# Substitutions in a minibinder against YhbH

The target is sigma 54 modulation protein YhbH from Legionella londiniensis.

Target sequence: MQIQINPGNQVHGYQYVAKEIEAQLTKKLHRFEGYITRIEVHVEDDHQKTGENDKRCLLEARLKHHQPVVASDTAPSYKEAINGAIDKLKRALDSTIGRLSNNG

Starting binder sequence: SKKKEDEELMQELKDAIILAKYYIKNPEKLSEEELYYTLPYLEKIAKKAAPKAAPPPKLKLKPGMTPEELLAYYRQALINYYNYFKSVYKILAQ

Folding the sequences together gives this model.
């Protein structure tokens, strides 16, 4: 499973955010590792809103022999946004793949 | 319900805008994988948005296009989708 992190804006501590995102993806998506070939991660500030601190994290999971699964979340911090996006991605992958949730 | 569907579409449009904008600003990141994954995803969202406003015409690939011509095609398709998604988002936000 390859992870590519794509910043939308230059932000303080980008290398720290990137390392945290990679760690969370590796840890939380391990059970899907056989199906996911690549995750493209996009991080963005909503710079079109005045005075807004919201962070958005978008995950495009590219799968073997299947169209991508996209999930995202918005939160006051990148840590919260990535965690929310991962939870949504896990639910979408369970729905798409189905059989992994039964492998318990 | 229709309200829940519109809210889901608005979230999908936000994501589609992010993806289109990224590759417009970073054309060196376009590869065959984006043809297989990202561009078809944007097309899917445009189809979902079609009841709200007519999507842009699909650009046609021609046989024998050079790599430079293909890149220009992809960039123009991304620009057309980006503008379209922003316009539909505004309609839904009314």
């Amino acid at each position: 499973m390859q992870i590519q992190i794509n910043p939308g804006n230059q932000v303080h501590g980008y290398q720290y955010v990137a390392k945290e995102i990679e760690a969370q993806l590796t840890k939380k998506l391990h059970r899907f590792e056989g199906y996911i070939t690549r995750i493209e991660v996009h991080v963005e500030d909503d710079h079109q809103k005045t005075g807004e601190n919201d962070k958005r994290c978008l995950l495009e999971a590219r799968l073997k022999h299947h169209q991508p699964v996209v999930a995202s979340d918005t939160a006051p911090s990148y840590k919260e946004a990535i965690n929310g996006a991962i939870d949504k991605l896990k639910r979408a992958l369970d729905s798409t793949i189905g059989r992994l949730s039964n492998n318990g | 319900s229709k309200k829940k569907e519109d809210e889901e579409l608005m979230q999908e449009l936000k994501d589609a805008i992010i993806l289109a904008k990224y590759y417009i600003k970073n054309p060196e990141k376009l590869s065959e994988e984006e043809l297989y994954y990202t561009l078809p995803y944007l097309e899917k969202i445009a189809k979902k948005a079609a009841p709200k406003a007519a999507p842009p015409p699909k650009l046609k690939l021609k046989p024998g296009m050079t790599p430079e011509e293909l890149l220009a095609y992809y960039r123009q398709a991304l620009i057309n989708y980006y503008n379209y998604f922003k316009s539909v988002y505004k309609i839904l936000a009314q």

All structures and outcomes are computed predictions, with nothing measured in a laboratory.

## Tyr22Phe

Tyr22, in binder helix 1, contacts target Asn6 and His42 and hydrogen-bonds to Asn6. Compared with the starting binder, the Tyr22Phe design shows a predicted gain in affinity. Phenylalanine keeps both contacts without the hydrogen bond, suggesting that the ring matters more than the hydroxyl. This design becomes the parent.

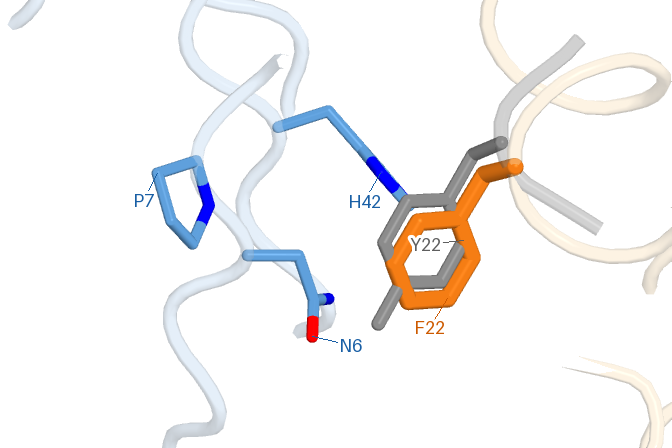
Tyr22Phe with target Asn6, Pro7 and His42, showing the old side chain in gray, the new in orange and target residues in blue. Only one of the repeated predictions is pictured each time, with dashes for its possible hydrogen bonds; the discussion ignores those that don't recur across predictions.

## Gln11Glu

Gln11, in helix 1, hydrogen-bonds to target Arg56. With Gln11Glu, predicted binding goes up. Glutamate forms a salt bridge and a backbone hydrogen bond with Arg56, so charge pairing probably helps. The parent now carries Gln11Glu/Tyr22Phe.

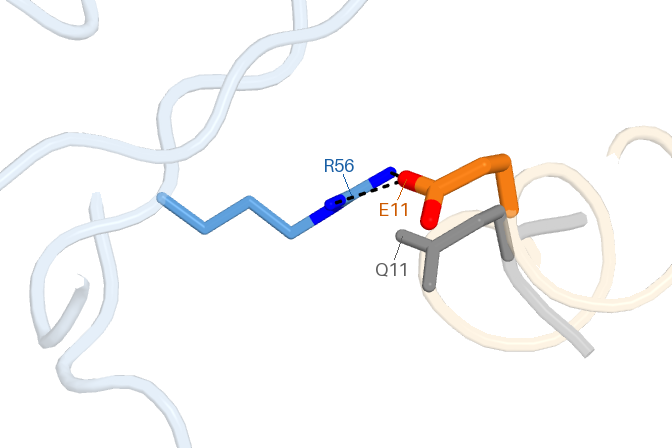
Gln11Glu with target Arg56.

## Lys44Glu

Lys44, in binder helix 2, only grazes target Gln67. Carrying Lys44Glu, the design is predicted to bind far worse than the parent. Glutamate also grazes Gln67, while binder Glu11 and Lys14 lose their salt bridges to target Arg56 and Asp46. The local contact does not explain these losses.

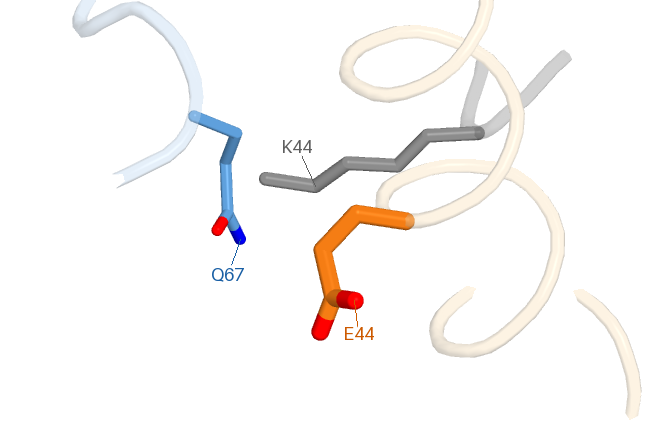
Lys44Glu with target Gln67.

## Lys21Asp

Lys21, in helix 1, forms a salt bridge with target Glu44. Placed in the parent, Lys21Asp sharply weakens modelled binding. Aspartate finds no stable partner, probably because it is short and shares the charge of Glu44. Binder Thr38 also loses its hydrogen bonds to target Glu60 and Arg62.

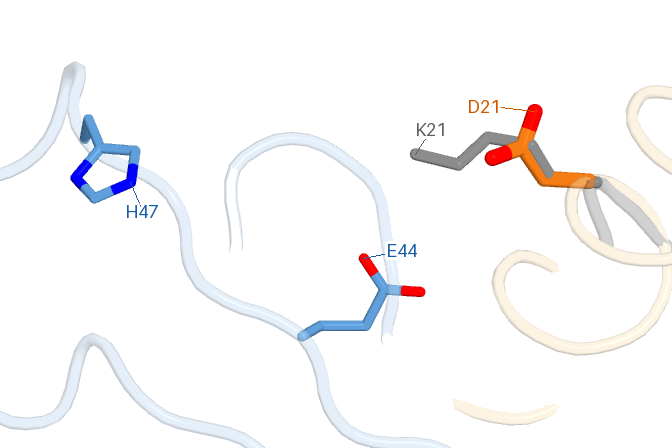
Lys21Asp with target Glu44 and His47.

## Pro40Glu

Pro40, in helix 2, has no lasting target contact. Relative to the parent, Pro40Glu shows essentially no change in predicted affinity. The glutamate meets target Gln67, and binder Leu19 and Tyr23 gain contacts with target Glu60. Loss of the salt bridge from binder Glu33 to target Arg62 may offset these gains. The substitution is not kept.

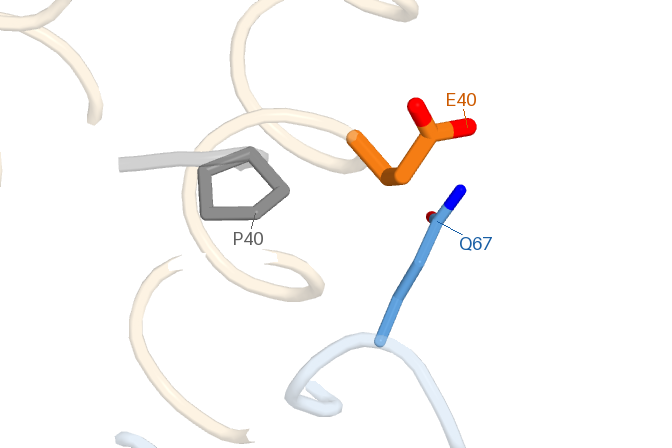
Pro40Glu with target Gln67.

## Leu35Ala

Leu35, in helix 2, does not consistently touch the target. With Leu35Ala, predicted binding falls steeply. Alanine makes no stable contact either, but binder Glu33 and Tyr37 lose bonds to target Arg62 and Leu63, respectively. The leucine may help position the helix.

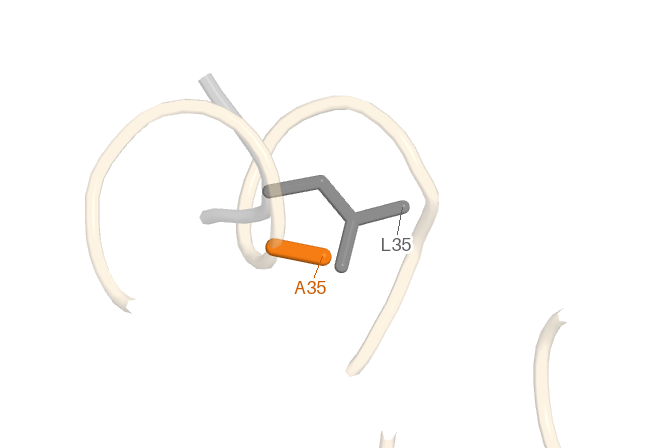
Leu35Ala, with no target residue close enough to draw.

## Ile45Ala

Ile45, further along helix 2, also lacks a regular target partner. Carrying Ile45Ala, the design is expected to bind far worse than the parent. Alanine gains no contact, and binder Tyr37 and Thr38 lose their hydrogen bonds to the target. Hydrophobic bulk here may support the binder's fold.

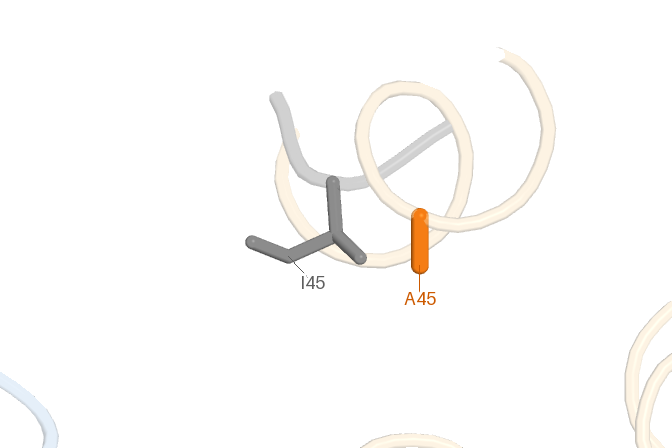
Ile45Ala, with no target residue near enough to show.

## Ile18Val

Ile18, in helix 1, rests against target His42, Glu44, Arg56 and Leu58. Introduced into the parent, Ile18Val shifts predicted binding strongly downward. Valine retains only Arg56 and Leu58, and several polar contacts elsewhere disappear. One carbon smaller, it apparently cannot span this patch.

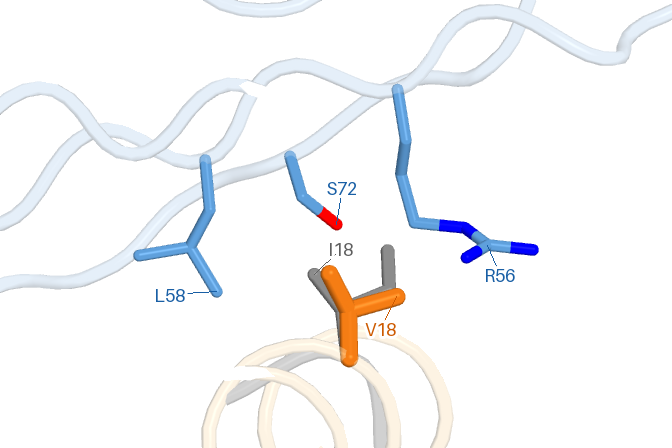
Ile18Val with target Arg56, Leu58 and Ser72, the old binder laid onto the new pose.

## Glu11Asp

Binder Glu11 holds target Arg56 through a salt bridge and a backbone hydrogen bond. Against the parent, Glu11Asp shows a large loss of predicted affinity. Aspartate makes no stable contact, and binder Thr38 loses its hydrogen bonds to the target. The charge seems useful only with sufficient reach.

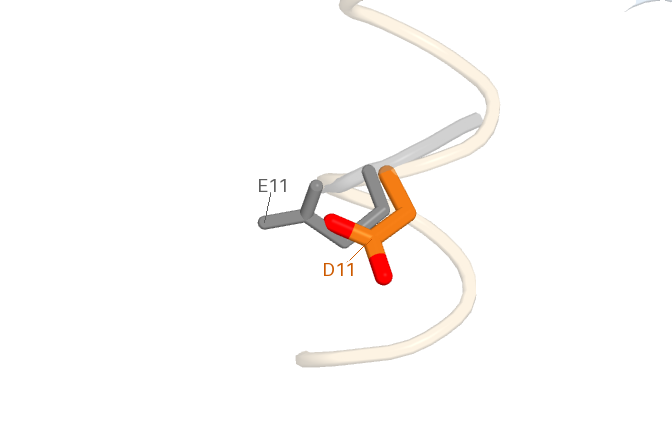
Glu11Asp, the old binder laid onto the new pose, with no target residue close enough to draw.

## Glu33Arg

Glu33, in helix 2, forms a salt bridge with target Arg62. With Glu33Arg, computed binding drops sharply. Arginine merely brushes target Lys64, and binder Tyr37 and Thr38 lose hydrogen bonds to target Leu63 and Arg62, respectively. A positive charge probably suits this basic patch poorly.

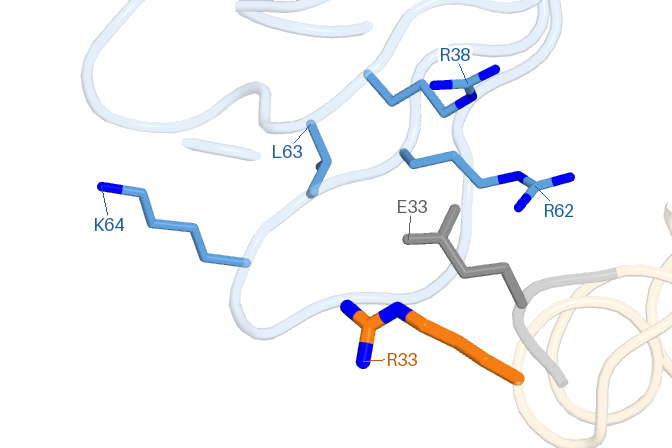
Glu33Arg with target Arg38, Arg62, Leu63 and Lys64.

## Leu19Ile

Leu19, in helix 1, lies against target His42 and Leu58. Carrying Leu19Ile, the design is predicted to bind worse than the parent. Isoleucine keeps only Leu58, and binder Thr38 loses its hydrogen bonds to the target. Because the residues are isomers, shape is the likely cause.

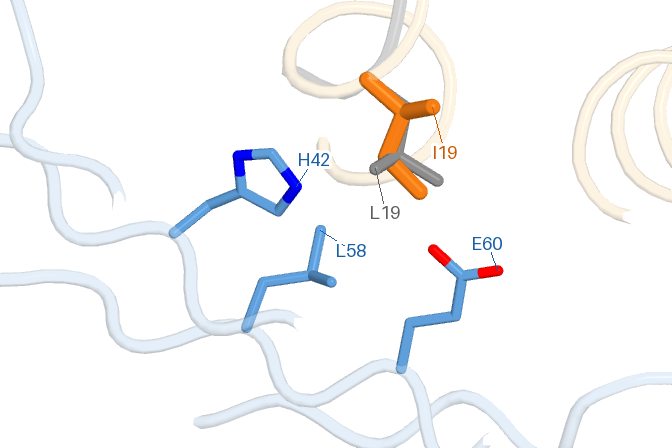
Leu19Ile with target His42, Leu58 and Glu60.

## Leu19Tyr

Tyrosine replaces the same leucine beside target His42 and Leu58. In the parent, Leu19Tyr greatly reduces modelled binding. Tyrosine trades both partners for packing and a hydrogen bond with target Glu60, and binder Ile18 also loses His42. The new bond apparently cannot replace leucine's fit.

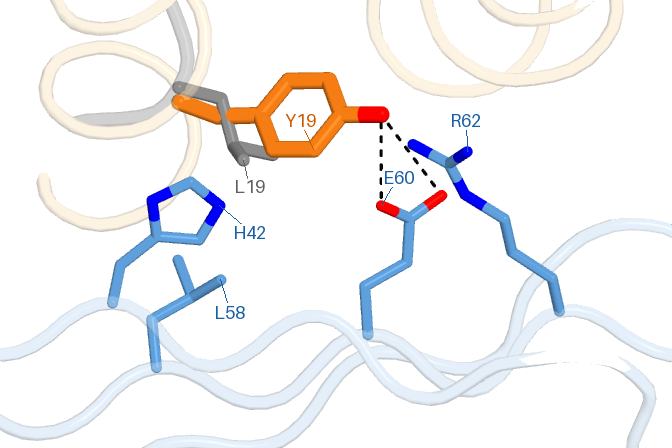
Leu19Tyr with target His42, Leu58, Glu60 and Arg62.

## Glu11Met

Binder Glu11 pairs with target Arg56. Compared with the parent, Glu11Met shows much lower predicted affinity. Methionine is long but neutral and only skims Arg56, suggesting that length without charge is insufficient.

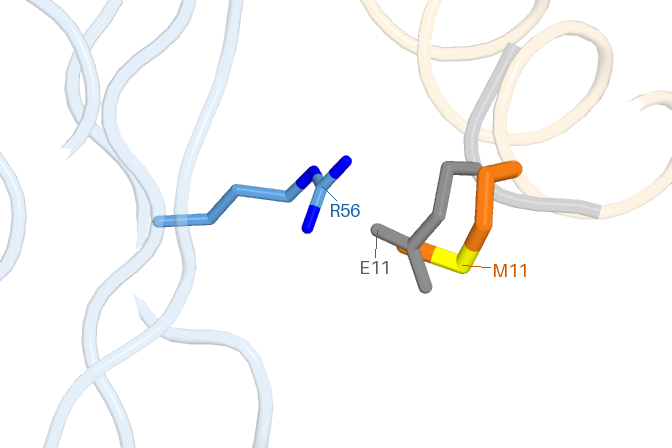
Glu11Met with target Arg56.

## Glu34Val

Glu34, in helix 2, lies against target Arg62 in a salt bridge, close to the like-charged target Glu40. With Glu34Val, predicted binding goes far down. Valine hardly reaches Arg62, and binder Tyr37 and Thr38 lose contacts there, although binder Glu33 gains packing. The lost bridge probably outweighs any relief from repulsion.

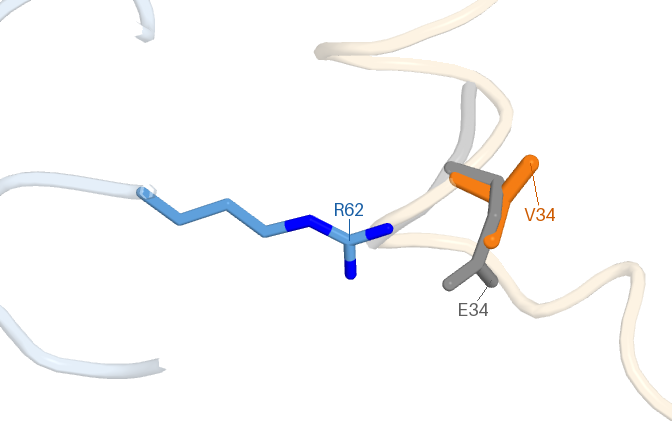
Glu34Val with target Arg62.

## Asp15Met

Asp15, in helix 1, forms a salt bridge with target Arg56, touches Leu58 and hydrogen-bonds to Ser72. Carrying Asp15Met, the design is expected to bind much more weakly than the parent. Methionine spreads over target Leu58, Val70, Ala71 and Ser72, but the bridge disappears, as do those of binder Glu11 and Lys14. Extra packing seems a poor exchange for these charge pairs.

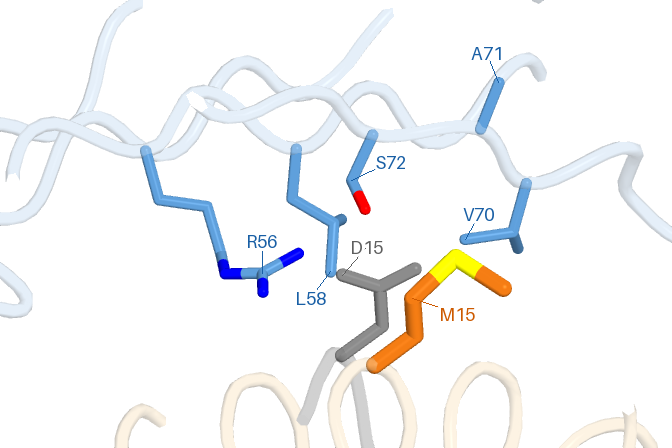
Asp15Met with target Arg56, Leu58, Val70, Ala71 and Ser72.

## Glu34Arg

Binder Glu34 pairs with target Arg62 near target Glu40. Placed in the parent, Glu34Arg strongly lowers predicted binding. Arginine bridges to Glu40 and hydrogen-bonds to target Asn6, but brings positive charge close to Arg62. The binder shifts, and its Glu11 and Lys14 lose their salt bridges. As with valine, giving up the Arg62 pairing appears costly.

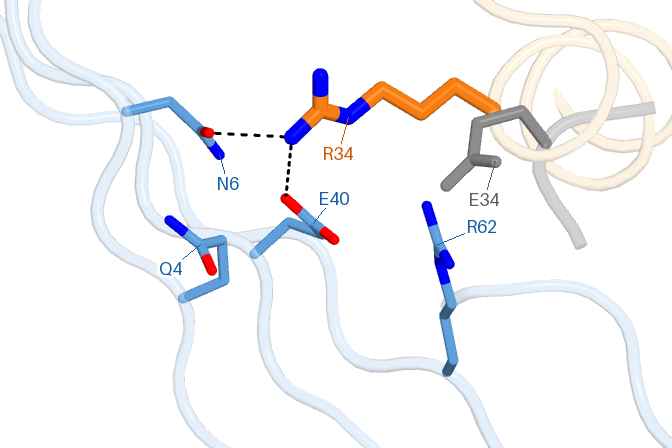
Glu34Arg with target Gln4, Asn6, Glu40 and Arg62.

## Asp15Glu

Binder Asp15 engages target Arg56, Leu58 and Ser72. Relative to the parent, Asp15Glu shows a large predicted loss of affinity. Glutamate covers the same residues as methionine and hydrogen-bonds to Ser72, yet misses the Arg56 bridge despite its charge. Both longer side chains seem to overshoot the site that aspartate fills.

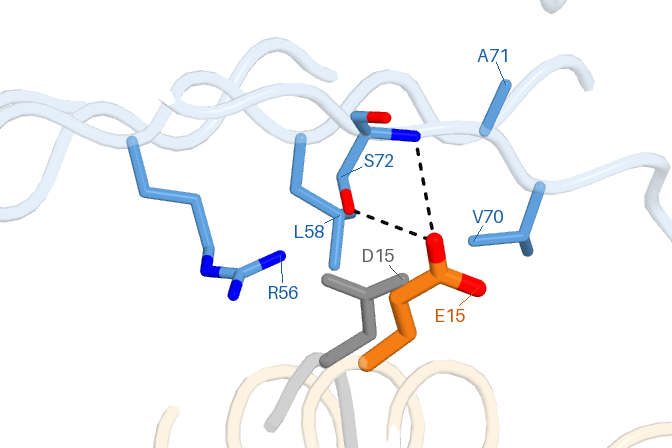
Asp15Glu with target Arg56, Leu58, Val70, Ala71 and Ser72.

## Phe22Tyr

Binder Phe22 contacts target Asn6 and His42. With Phe22Tyr, predicted binding goes down. The hydrogen bond to Asn6 returns, while binder Glu34 loses its packing against target Arg62. The hydroxyl may cost more in lost hydration than its bond repays.

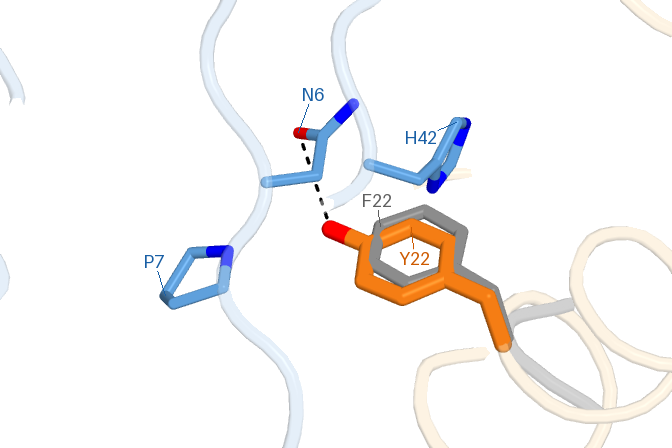
Phe22Tyr with target Asn6, Pro7 and His42.

## Gln11Glu/Tyr22Phe

The best design overall carries Gln11Glu/Tyr22Phe. It is predicted to bind far better than the starting binder, and its interface is modelled with confidence.

Final binder sequence: SKKKEDEELMEELKDAIILAKFYIKNPEKLSEEELYYTLPYLEKIAKKAAPKAAPPPKLKLKPGMTPEELLAYYRQALINYYNYFKSVYKILAQ

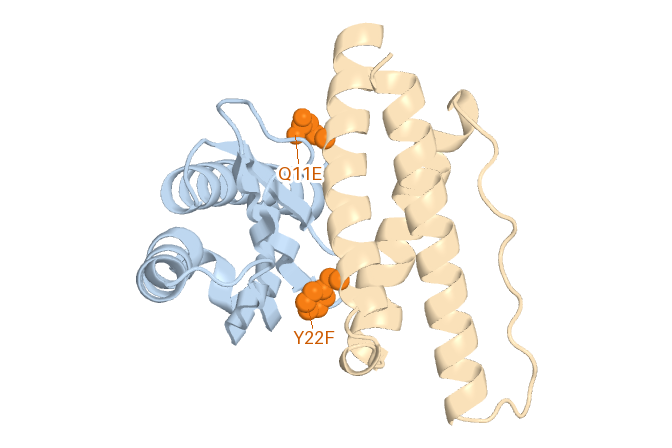
The final complex, with the target in pale blue, the binder in pale orange and the Gln11Glu/Tyr22Phe side chains as orange spheres.

## What the predictions favor

The predictions favor two helices lying on the target's strands, with a nonpolar patch flanked by charge pairs. In helix 1, acids of particular lengths, Glu11 and Asp15, engage target Arg56, while Lys14 and Lys21 pair with target Asp46 and Glu44. Binder Ile18, Leu19 and Phe22 supply closely fitting hydrophobic side chains around target His42 and Leu58.

In helix 2, the predictions favor acidic Glu33 and Glu34 facing target Arg62. Binder Thr38 hydrogen-bonds to target Glu60 and Arg62, Tyr37 to the target Leu63 backbone, and Tyr41 rests on target Val70, although these positions and Lys14 are untested by substitution.

The changes to avoid are removing or reversing the paired charges, altering the length of the acids at positions 11 and 15, reshaping Ile18 or Leu19, and trimming Leu35 or Ile45, which probably support the interface indirectly. An added hydrogen bond or wider packing does not by itself improve predicted binding.